# Side-chain replacements in a minibinder against a bacterial cupin

The target, a bacterial cupin: MSGQLGAFRNEYLVTTLRFTESWAGWEQHPQGEEIVCLLSGHVTLIQERDGSEVRTELTRTGEFAVNPLGTWHTADVHCESLVLFITAGEGTQTRPR

The starting 80-residue minibinder: MAKSKKRSPKSLEVEIEVDDEEIVKVLIEFAAKLSKRYASVKMKIKLKNSKEPNAEIRARRRGNKVEVYLNGKLVLIIEE

The two are predicted to dock like this:
Amino acid sequence: MSGQLGAFRNEYLVTTLRFTESWAGWEQHPQGEEIVCLLSGHVTLIQERDGSEVRTELTRTGEFAVNPLGTWHTADVHCESLVLFITAGEGTQTRPR
Amino acid sequence: MAKSKKRSPKSLEVEIEVDDEEIVKVLIEFAAKLSKRYASVKMKIKLKNSKEPNAEIRARRRGNKVEVYLNGKLVLIIEE
């Protein structure tokens, strides 16, 4: 029985980043889920789930989405946006968009 | 019959550093929304260049309500 579904550690990496451009690459977090919270602006979070893309619009302050464990994701940034990330674990992997 | 969930509710405890006090208001609303996913939420906030450099936001679900506290004082109640 490999991997615990939804394991969530008490220690988190917390980062606030400002974006003016859509992301150039995809990311995934192999050690836990990630919470993505819009502090200002407008971002579309794009996730690969079950062989397709799932898009979540973040348009209101305090609105958030979750990147599940190991889920490749990227973002379209529609205007200057401030985003809070709460990531359970290290080892972020990336690939080109 | 007590049909309680025996699983420990998930909790989220994080430290967040900000340089704009207005973001604390956003984090209060964010904490309220997070309480749909976590039974308790605690955010320790470090405010850069502030006379009060630390703040604490706590959110928890109580029945059909979410209560949010800032530095121990209740500041938001949302009824679901």
């Amino acid at each position: 029985m490999s991997g615990q579904l939804g394991a969530f550690r008490n220690e988190y990496l917390v980062t606030t980043l400002r974006f003016t451009e859509s992301w150039a690459g995809w990311e995934q977090h192999p050690q836990g889920e990630e919470i993505v919270c819009l502090l200002s602006g407008h971002v579309t979070l794009i996730q690969e789930r079950d062989g397709s893309e799932v898009r979540t619009e973040l348009t209101r302050t305090g609105e958030f989405a979750v990147n599940p464990l190991g889920t490749w994701h990227t973002a379209d940034v529609h205007c200057e946006s401030l985003v809070l990330f709460i990531t359970a674990g290290e080892g972020t992997q990336t690939r080109p968009r | 019959m007590a049909k309680s969930k025996k699983r420990s509710p998930k909790s989220l405890e994080v430290e967040i550093e900000v340089d704009d006090e207005e973001i604390v208001k956003v984090l209060i609303e964010f904490a309220a929304k997070l309480s749909k996913r976590y039974a308790s939420v605690k955010m320790k906030i470090k405010l850069k260049n502030s006379k009060e450099p630390n703040a604490e936001i706590r959110a928890r679900r109580r029945g059909n309500k979410v209560e949010v506290y800032l530095n121990g004082k209740l500041v938001l109640i949302i009824e679901e």

The site was a largely hydrophobic face of the target's β-strands. The binder's first strand laid Leu12, Val14 and Ile16 across target Tyr12, Val14, Leu84 and Ile86. Its first helix placed Phe30 and Leu34 against the patch around target Ile35 and Phe64, while binder Arg37 and Tyr38 made polar contacts with target Glu33.

All structures and effects on binding described here were predicted by a model, not measured in a laboratory. Every replacement was in the binder, and each trial was built on and compared with the best design so far.

## Trial 1: Ala26, Arg29 and His42

With alanine in place of Val26, arginine in place of Glu29 and histidine in place of Lys42, the modelled interface improved, and all three were kept. Alanine still packed on target Thr61, while Arg29 and His42 had no lasting contacts. The binder shifted, bringing its Ile23 onto target Leu39 and its Val14 off target Tyr12. The smaller alanine may have let the helix settle differently.

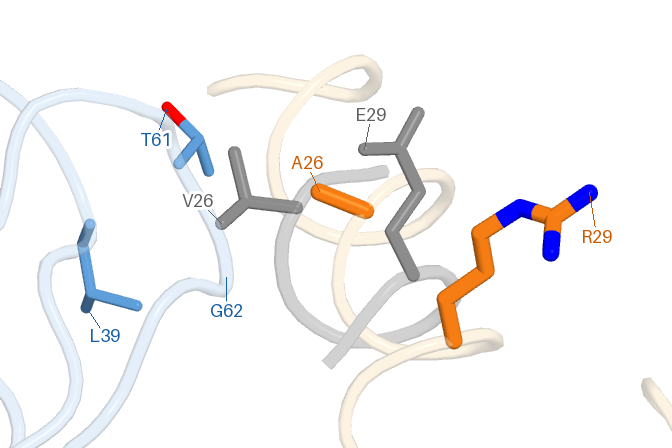
Ala26 and Arg29 replacements near target Leu39, Thr61 and Gly62, with old side chains gray, new ones orange and target residues blue. In every panel, a dashed line is a polar contact in that particular model; a bond that most other predictions lack is treated as absent in the text.

## Trial 2: Gly2, Ala14 and Thr18

Glycine in place of Ala2, alanine in place of Val14 and threonine in place of Val18 ranked far worse. The model could not place this binder reliably. Binder Val14 had rested on target Val14 and Ile86, so shortening it plausibly removed useful hydrophobic surface.

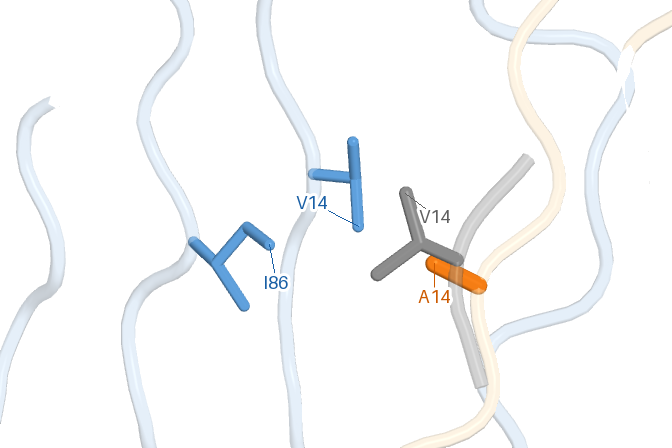
The Ala14 replacement beside target Val14 and Ile86.

## Trial 3: Asp6, Ala11 and Glu12

Aspartate in place of Lys6, alanine in place of Ser11 and glutamate in place of Leu12 were strongly disfavored by the calculation. No dependable pose emerged. Of the three, only Leu12 had packed firmly, against target Tyr12 and Ile86, where burying a carboxylate would probably be costly.

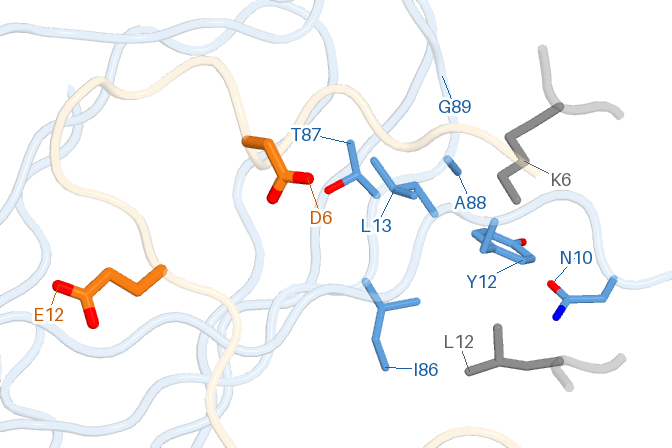
Glu12 and Asp6 replacements, overlaid on the earlier pose, near target Asn10, Tyr12 and Ile86.

## Trial 4: Val23 and Ser26

With valine in place of Ile23 and serine in place of Ala26, the modelled interface deteriorated. Serine maintained the packing on target Thr61, but the shorter valine only grazed target Leu39, suggesting that position 23 needed more reach. Binder Tyr38 also lost its hydrogen bond to target Glu33.

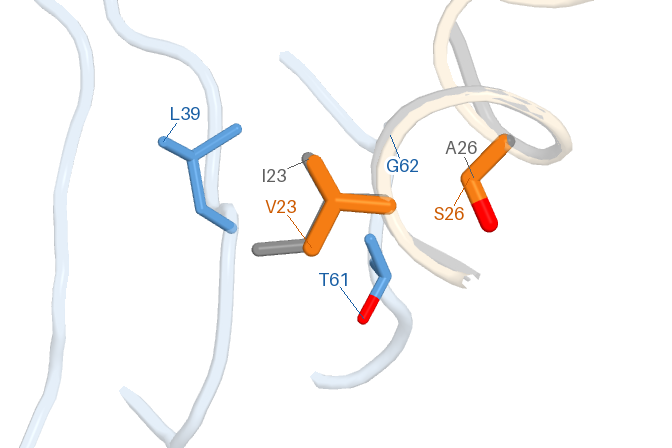
Val23 and Ser26 replacements beside target Leu39 and Thr61.

## Trial 5: Tyr8 and Arg44

Tyrosine in place of Ser8 and arginine in place of Lys44 were predicted to stabilize the complex, and both were carried forward. Unlike serine, the long tyrosine reached target Glu33, packing against it and forming a hydrogen bond, while binder Tyr38 gave up its own. Arg44 stayed clear of the target. The shifted pose also added a backbone hydrogen bond from binder Glu13 to target Tyr12 at the expense of some strand packing, so the gain may have had several sources.

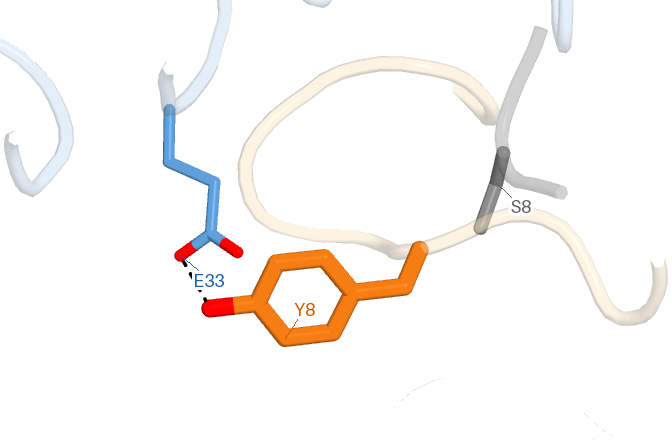
The Tyr8 replacement beside target Glu33, with the old binder overlaid on the new pose.

## Trial 6: Arg8, Tyr34 and Leu38

Arginine in place of Tyr8, tyrosine in place of Leu34 and leucine in place of Tyr38 ranked much worse. The binder's position became uncertain. All three original residues had touched the target, and a large, polar-tipped ring may have fitted poorly where Leu34 met target Ile35 and Phe64.

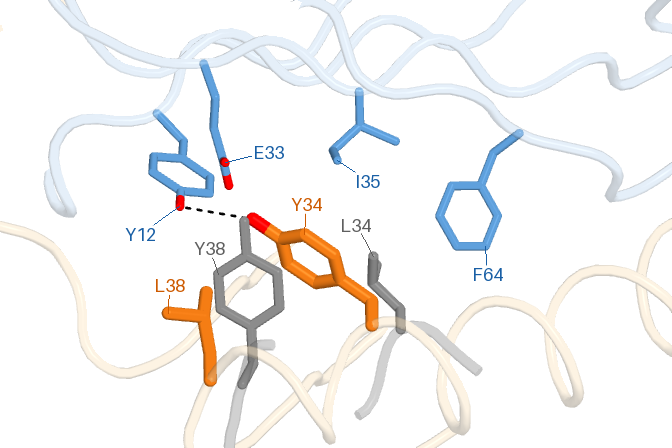
Tyr34 and Leu38 replacements near target Glu33, Ile35 and Phe64.

## Trial 7: Val1, Ile34 and Pro54

The combination of valine in place of Met1, isoleucine in place of Leu34 and proline in place of Asn54 was favored by the calculation and became the best design so far. Only position 34 touched the target, still at Ile35 and Phe64. Isoleucine branches nearer the backbone than leucine and perhaps fitted that surface more closely. As the binder shifted, its Phe30 gained packing on target Ile86, while its Tyr8 and Pro9 lost some packing.

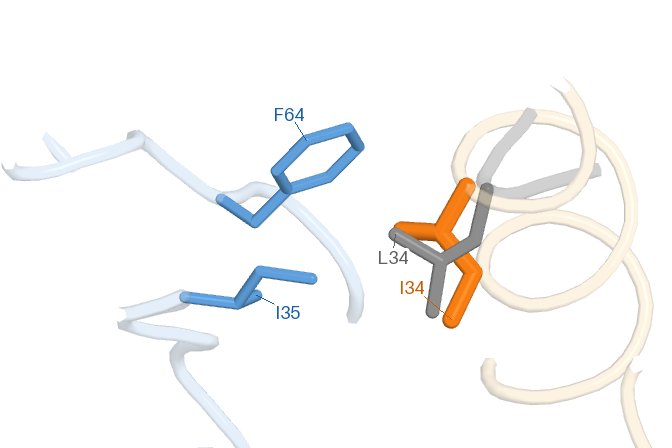
The Ile34 replacement against target Ile35 and Phe64.

## Trial 8: His23 and Leu30

Histidine in place of Ile23 and leucine in place of Phe30 were predicted to destabilize the complex. Histidine held on to target Leu39 but not Thr61. Leucine kept target Cys37 and Phe64 yet lost Ile35, Leu84 and Ile86, suggesting it was too small to cover the patch.

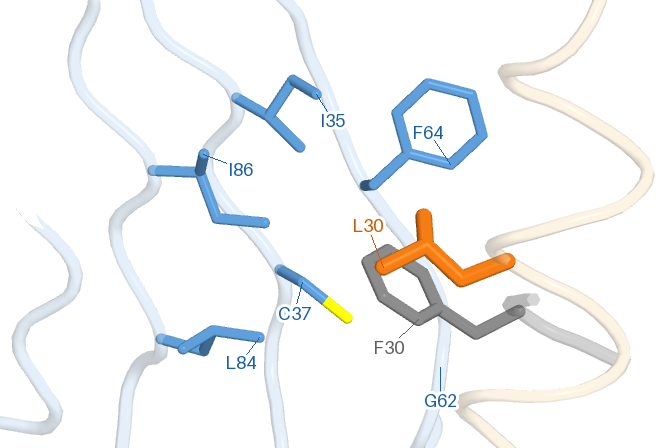
The Leu30 replacement among target Ile35, Cys37, Phe64, Leu84 and Ile86.

## Trial 9: His23, Leu34 and Val45

With histidine in place of Ile23, leucine in place of Ile34 and valine in place of Ile45, the modelled interface deteriorated sharply. No reliable arrangement was found, so contacts could not explain the result. Positions 23 and 34 had both packed on the target, whereas Ile45 could have mattered through the binder's own fold.

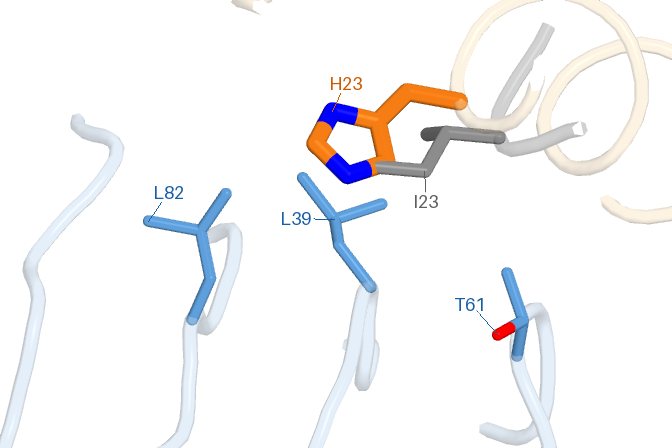
The His23 replacement near target Leu39, Thr61 and Leu82.

## Trial 10: Gly30, Phe34 and Gln43

Glycine in place of Phe30, phenylalanine in place of Ile34 and glutamine in place of Met43 ranked far worse. The model was unsure where the binder sat. Glycine removed the ring covering the target's hydrophobic patch and tends to loosen helices; a ring at position 34 apparently could not compensate.

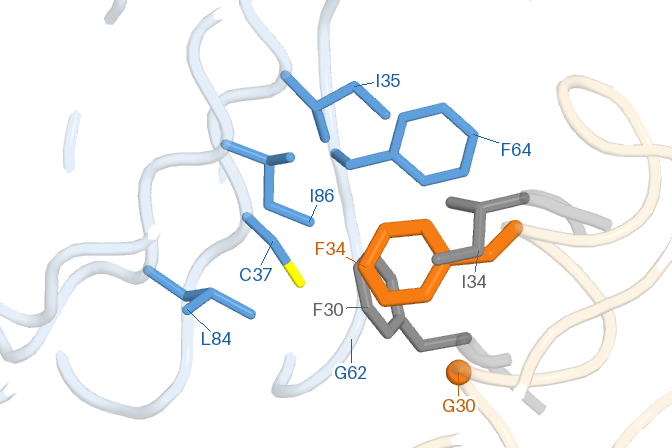
Gly30 and Phe34 replacements near target Ile35, Cys37 and Phe64.

## Trial 11: Ile13 and Trp30

Isoleucine in place of Glu13 and tryptophan in place of Phe30 were heavily disfavored by the calculation. Position 13 remained marginal. Tryptophan preserved most of phenylalanine's contacts, exchanging target Ile35 for Gly62 as the pose moved. The larger ring may have fitted awkwardly, but the contacts alone did not account for so large a loss.

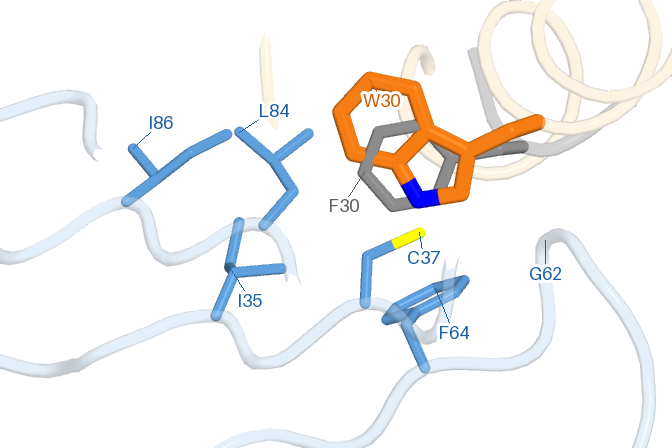
The Trp30 replacement among target Ile35, Cys37, Gly62 and Phe64.

## Trial 12: His10, Asn23 and Ile30

Histidine in place of Lys10, asparagine in place of Ile23 and isoleucine in place of Phe30 were predicted to destabilize the complex severely. There was no trustworthy pose. Small, polar asparagine probably offered little to target Leu39, and isoleucine lacked the broad, flat face of Phe30.

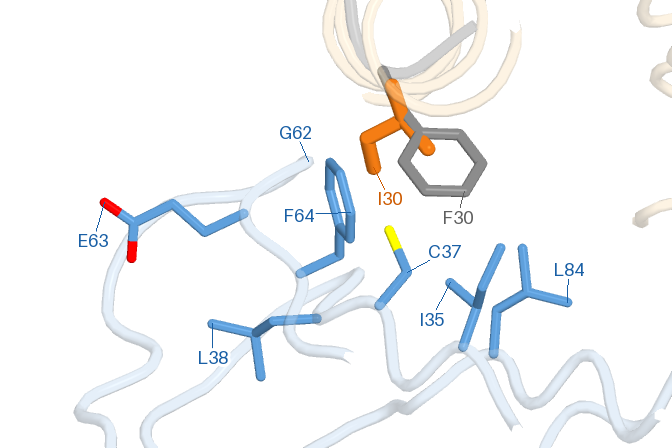
The Ile30 replacement, overlaid on the earlier pose, near target Ile35, Cys37 and Phe64.

## Trial 13: Met10, Trp30 and Gln33

With methionine in place of Lys10, tryptophan in place of Phe30 and glutamine in place of Lys33, the design ranked far worse. Met10 made no lasting contact, and Gln33 packed on target Phe64 as lysine had. Tryptophan again traded target Ile35 for Gly62, and binder Val14 slipped off target Val14. The repeat with different companions strengthened the suspicion that tryptophan was too bulky.

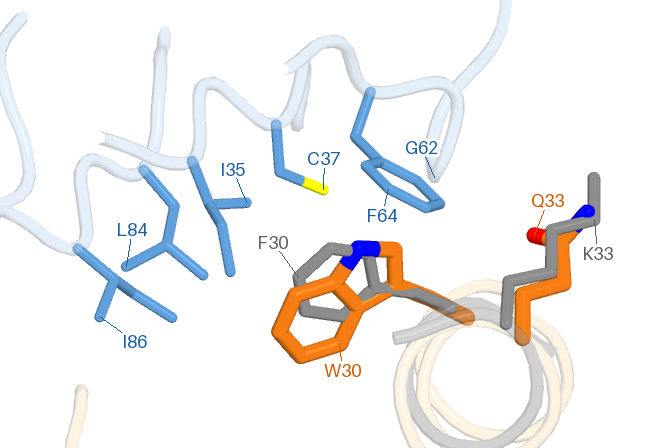
Trp30 and Gln33 replacements near target Ile35, Gly62 and Phe64.

## Trial 14: Pro26, Tyr30 and Tyr34

Proline in place of Ala26, tyrosine in place of Phe30 and tyrosine in place of Ile34 made the modelled interface deteriorate greatly. The binder could not be positioned with confidence. Proline can kink a helix, and both tyrosines put hydroxyls where nonpolar packing had been, so any of the three could have been responsible.

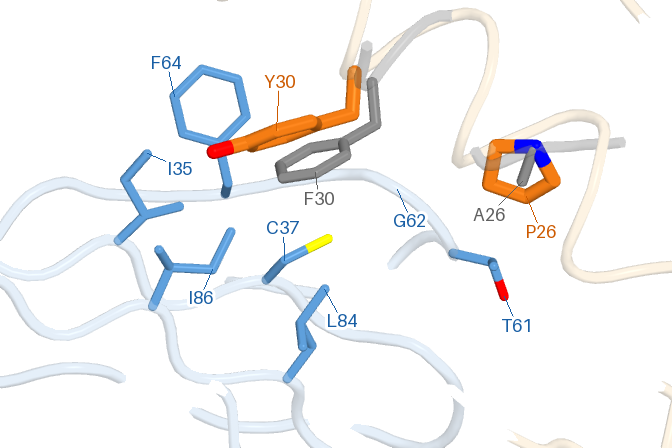
Tyr30 and Pro26 replacements, overlaid on the earlier pose, near target Cys37, Thr61 and Phe64.

## Trial 15: Tyr10, Thr11 and Ala37

Tyrosine in place of Lys10, threonine in place of Ser11 and alanine in place of Arg37 left the ranking about the same, and were not kept. Tyr10 gained packing on target Arg9, while Ala37 lost arginine's salt bridge to target Glu33 and its packing on Val66. Either these effects offset each other or neither mattered much.

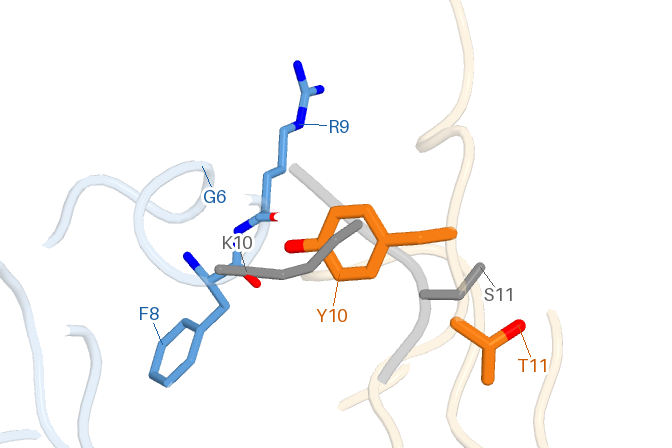
Tyr10 and Thr11 replacements near target Phe8 and Arg9, with the old binder overlaid on the new pose.

## Trial 16: His23, Ile24 and Gly33

With histidine in place of Ile23, isoleucine in place of Val24 and glycine in place of Lys33, the modelled interface improved, and all three were retained. His23 packed on target Leu39 and Leu82, Ile24 made no lasting contact, and Gly33 only brushed target Phe64. In the shifted pose, binder Ala26 reached target Leu39, binder Ile16 regained target Leu84, and binder Asp19 formed a salt bridge with target Arg18, while binder Arg37 lost its bridge. Removing the lysine may have let the helix reseat. Histidine had also appeared in two disfavored variants, so its value seemed to depend on its companions.

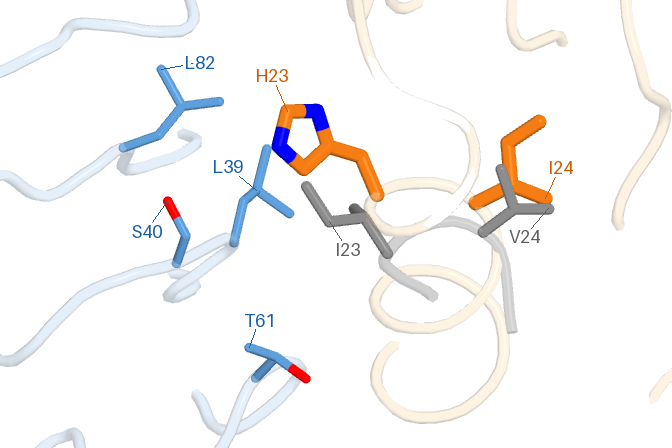
His23 and Ile24 replacements near target Leu39, Thr61 and Leu82.

## Trial 17: Arg22, Leu34 and Met35

Arginine in place of Glu22, leucine in place of Ile34 and methionine in place of Ser35 ranked worse. Only Leu34 touched the target, still at Ile35 and Phe64. Binder Arg37 recovered its salt bridge, but binder Ala26 and Leu27 left target Leu39, and binder Arg29 lost a hydrogen bond to the backbone of target Thr61. Those losses along the helix may have outweighed the gains.

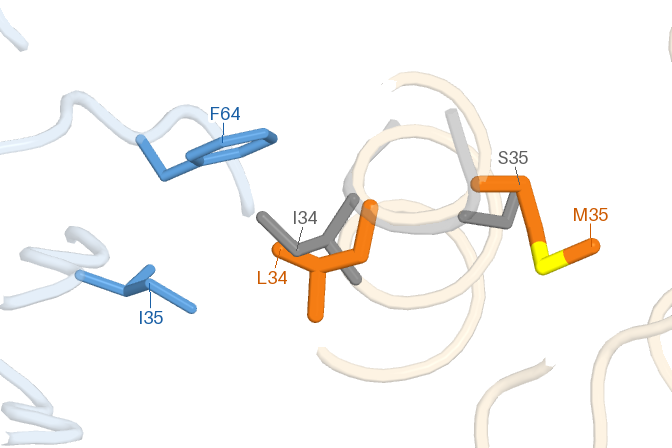
Leu34 and Met35 replacements near target Ile35 and Phe64.

## Trial 18: Leu30 and Leu34

Leucine in place of both Phe30 and Ile34 was disfavored by the calculation. Leu34 kept the same partners, but Leu30 again reached only target Cys37 and Phe64. Binder Asp19, His23 and Ala26 also lost contacts, and renewed polar bonds to target Glu33 apparently did not make up the difference.

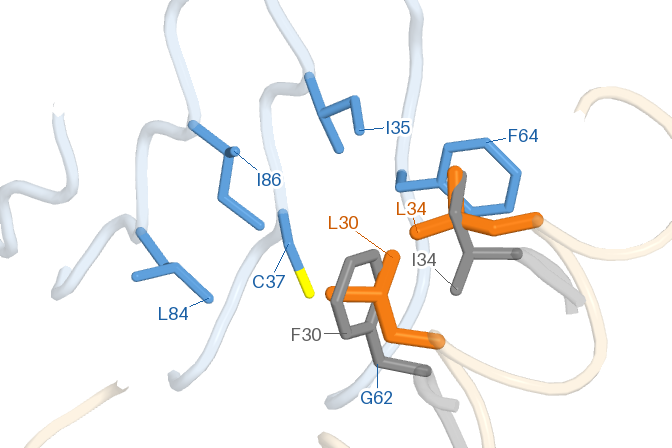
Leu30 and Leu34 replacements among target Ile35, Cys37, Phe64 and Ile86.

## The resulting design

The overall best came from trial 16 and combined the replacements of trials 1, 5, 7 and 16. It ranked far better than the start, with a confidently predicted interface.

Its sequence: VAKSKKRYPKSLEVEIEVDDEEHIKALIRFAAGISKRYASVHMRIKLKNSKEPPAEIRARRRGNKVEVYLNGKLVLIIEE

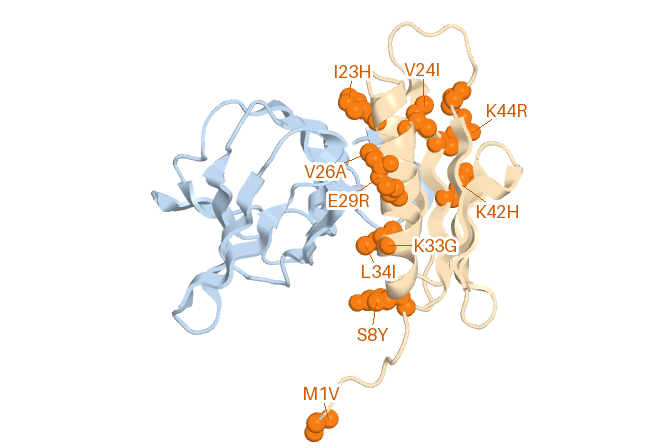
The final complex, with the target pale blue, the binder pale orange and side chains differing from the start as orange spheres.

## What the predictions favor at this site

Because replacements always came in groups, these preferences are inferences. Above all, the predictions favored phenylalanine at binder position 30, spanning target Ile35, Cys37, Gly62, Phe64 and Ile86. Every variant with a smaller, larger or more polar residue there ranked worse. At binder position 34, isoleucine appeared to suit target Ile35 and Phe64 better than leucine, and aromatic rings occurred only in strongly disfavored designs.

On the binder's strand, the predictions favored keeping Leu12, Val14 and Ile16 hydrophobic against target Tyr12, Val14, Ile86 and Leu84, avoiding charge at position 12 or shortening at 14. Near target Leu39 and Thr61, they favored a small alanine at binder position 26, with Leu27 alongside and enough reach at 23, from isoleucine or, in the right setting, histidine.

Polar contacts lay around the rim. Binder Asp19 paired with target Arg18, and binder Arg29 hydrogen-bonded to target Thr61 despite the like charge of nearby target Arg60. The salt bridge to target Glu33 appeared dispensable: the calculation favored a well-seated hydrophobic helix and strand even without it.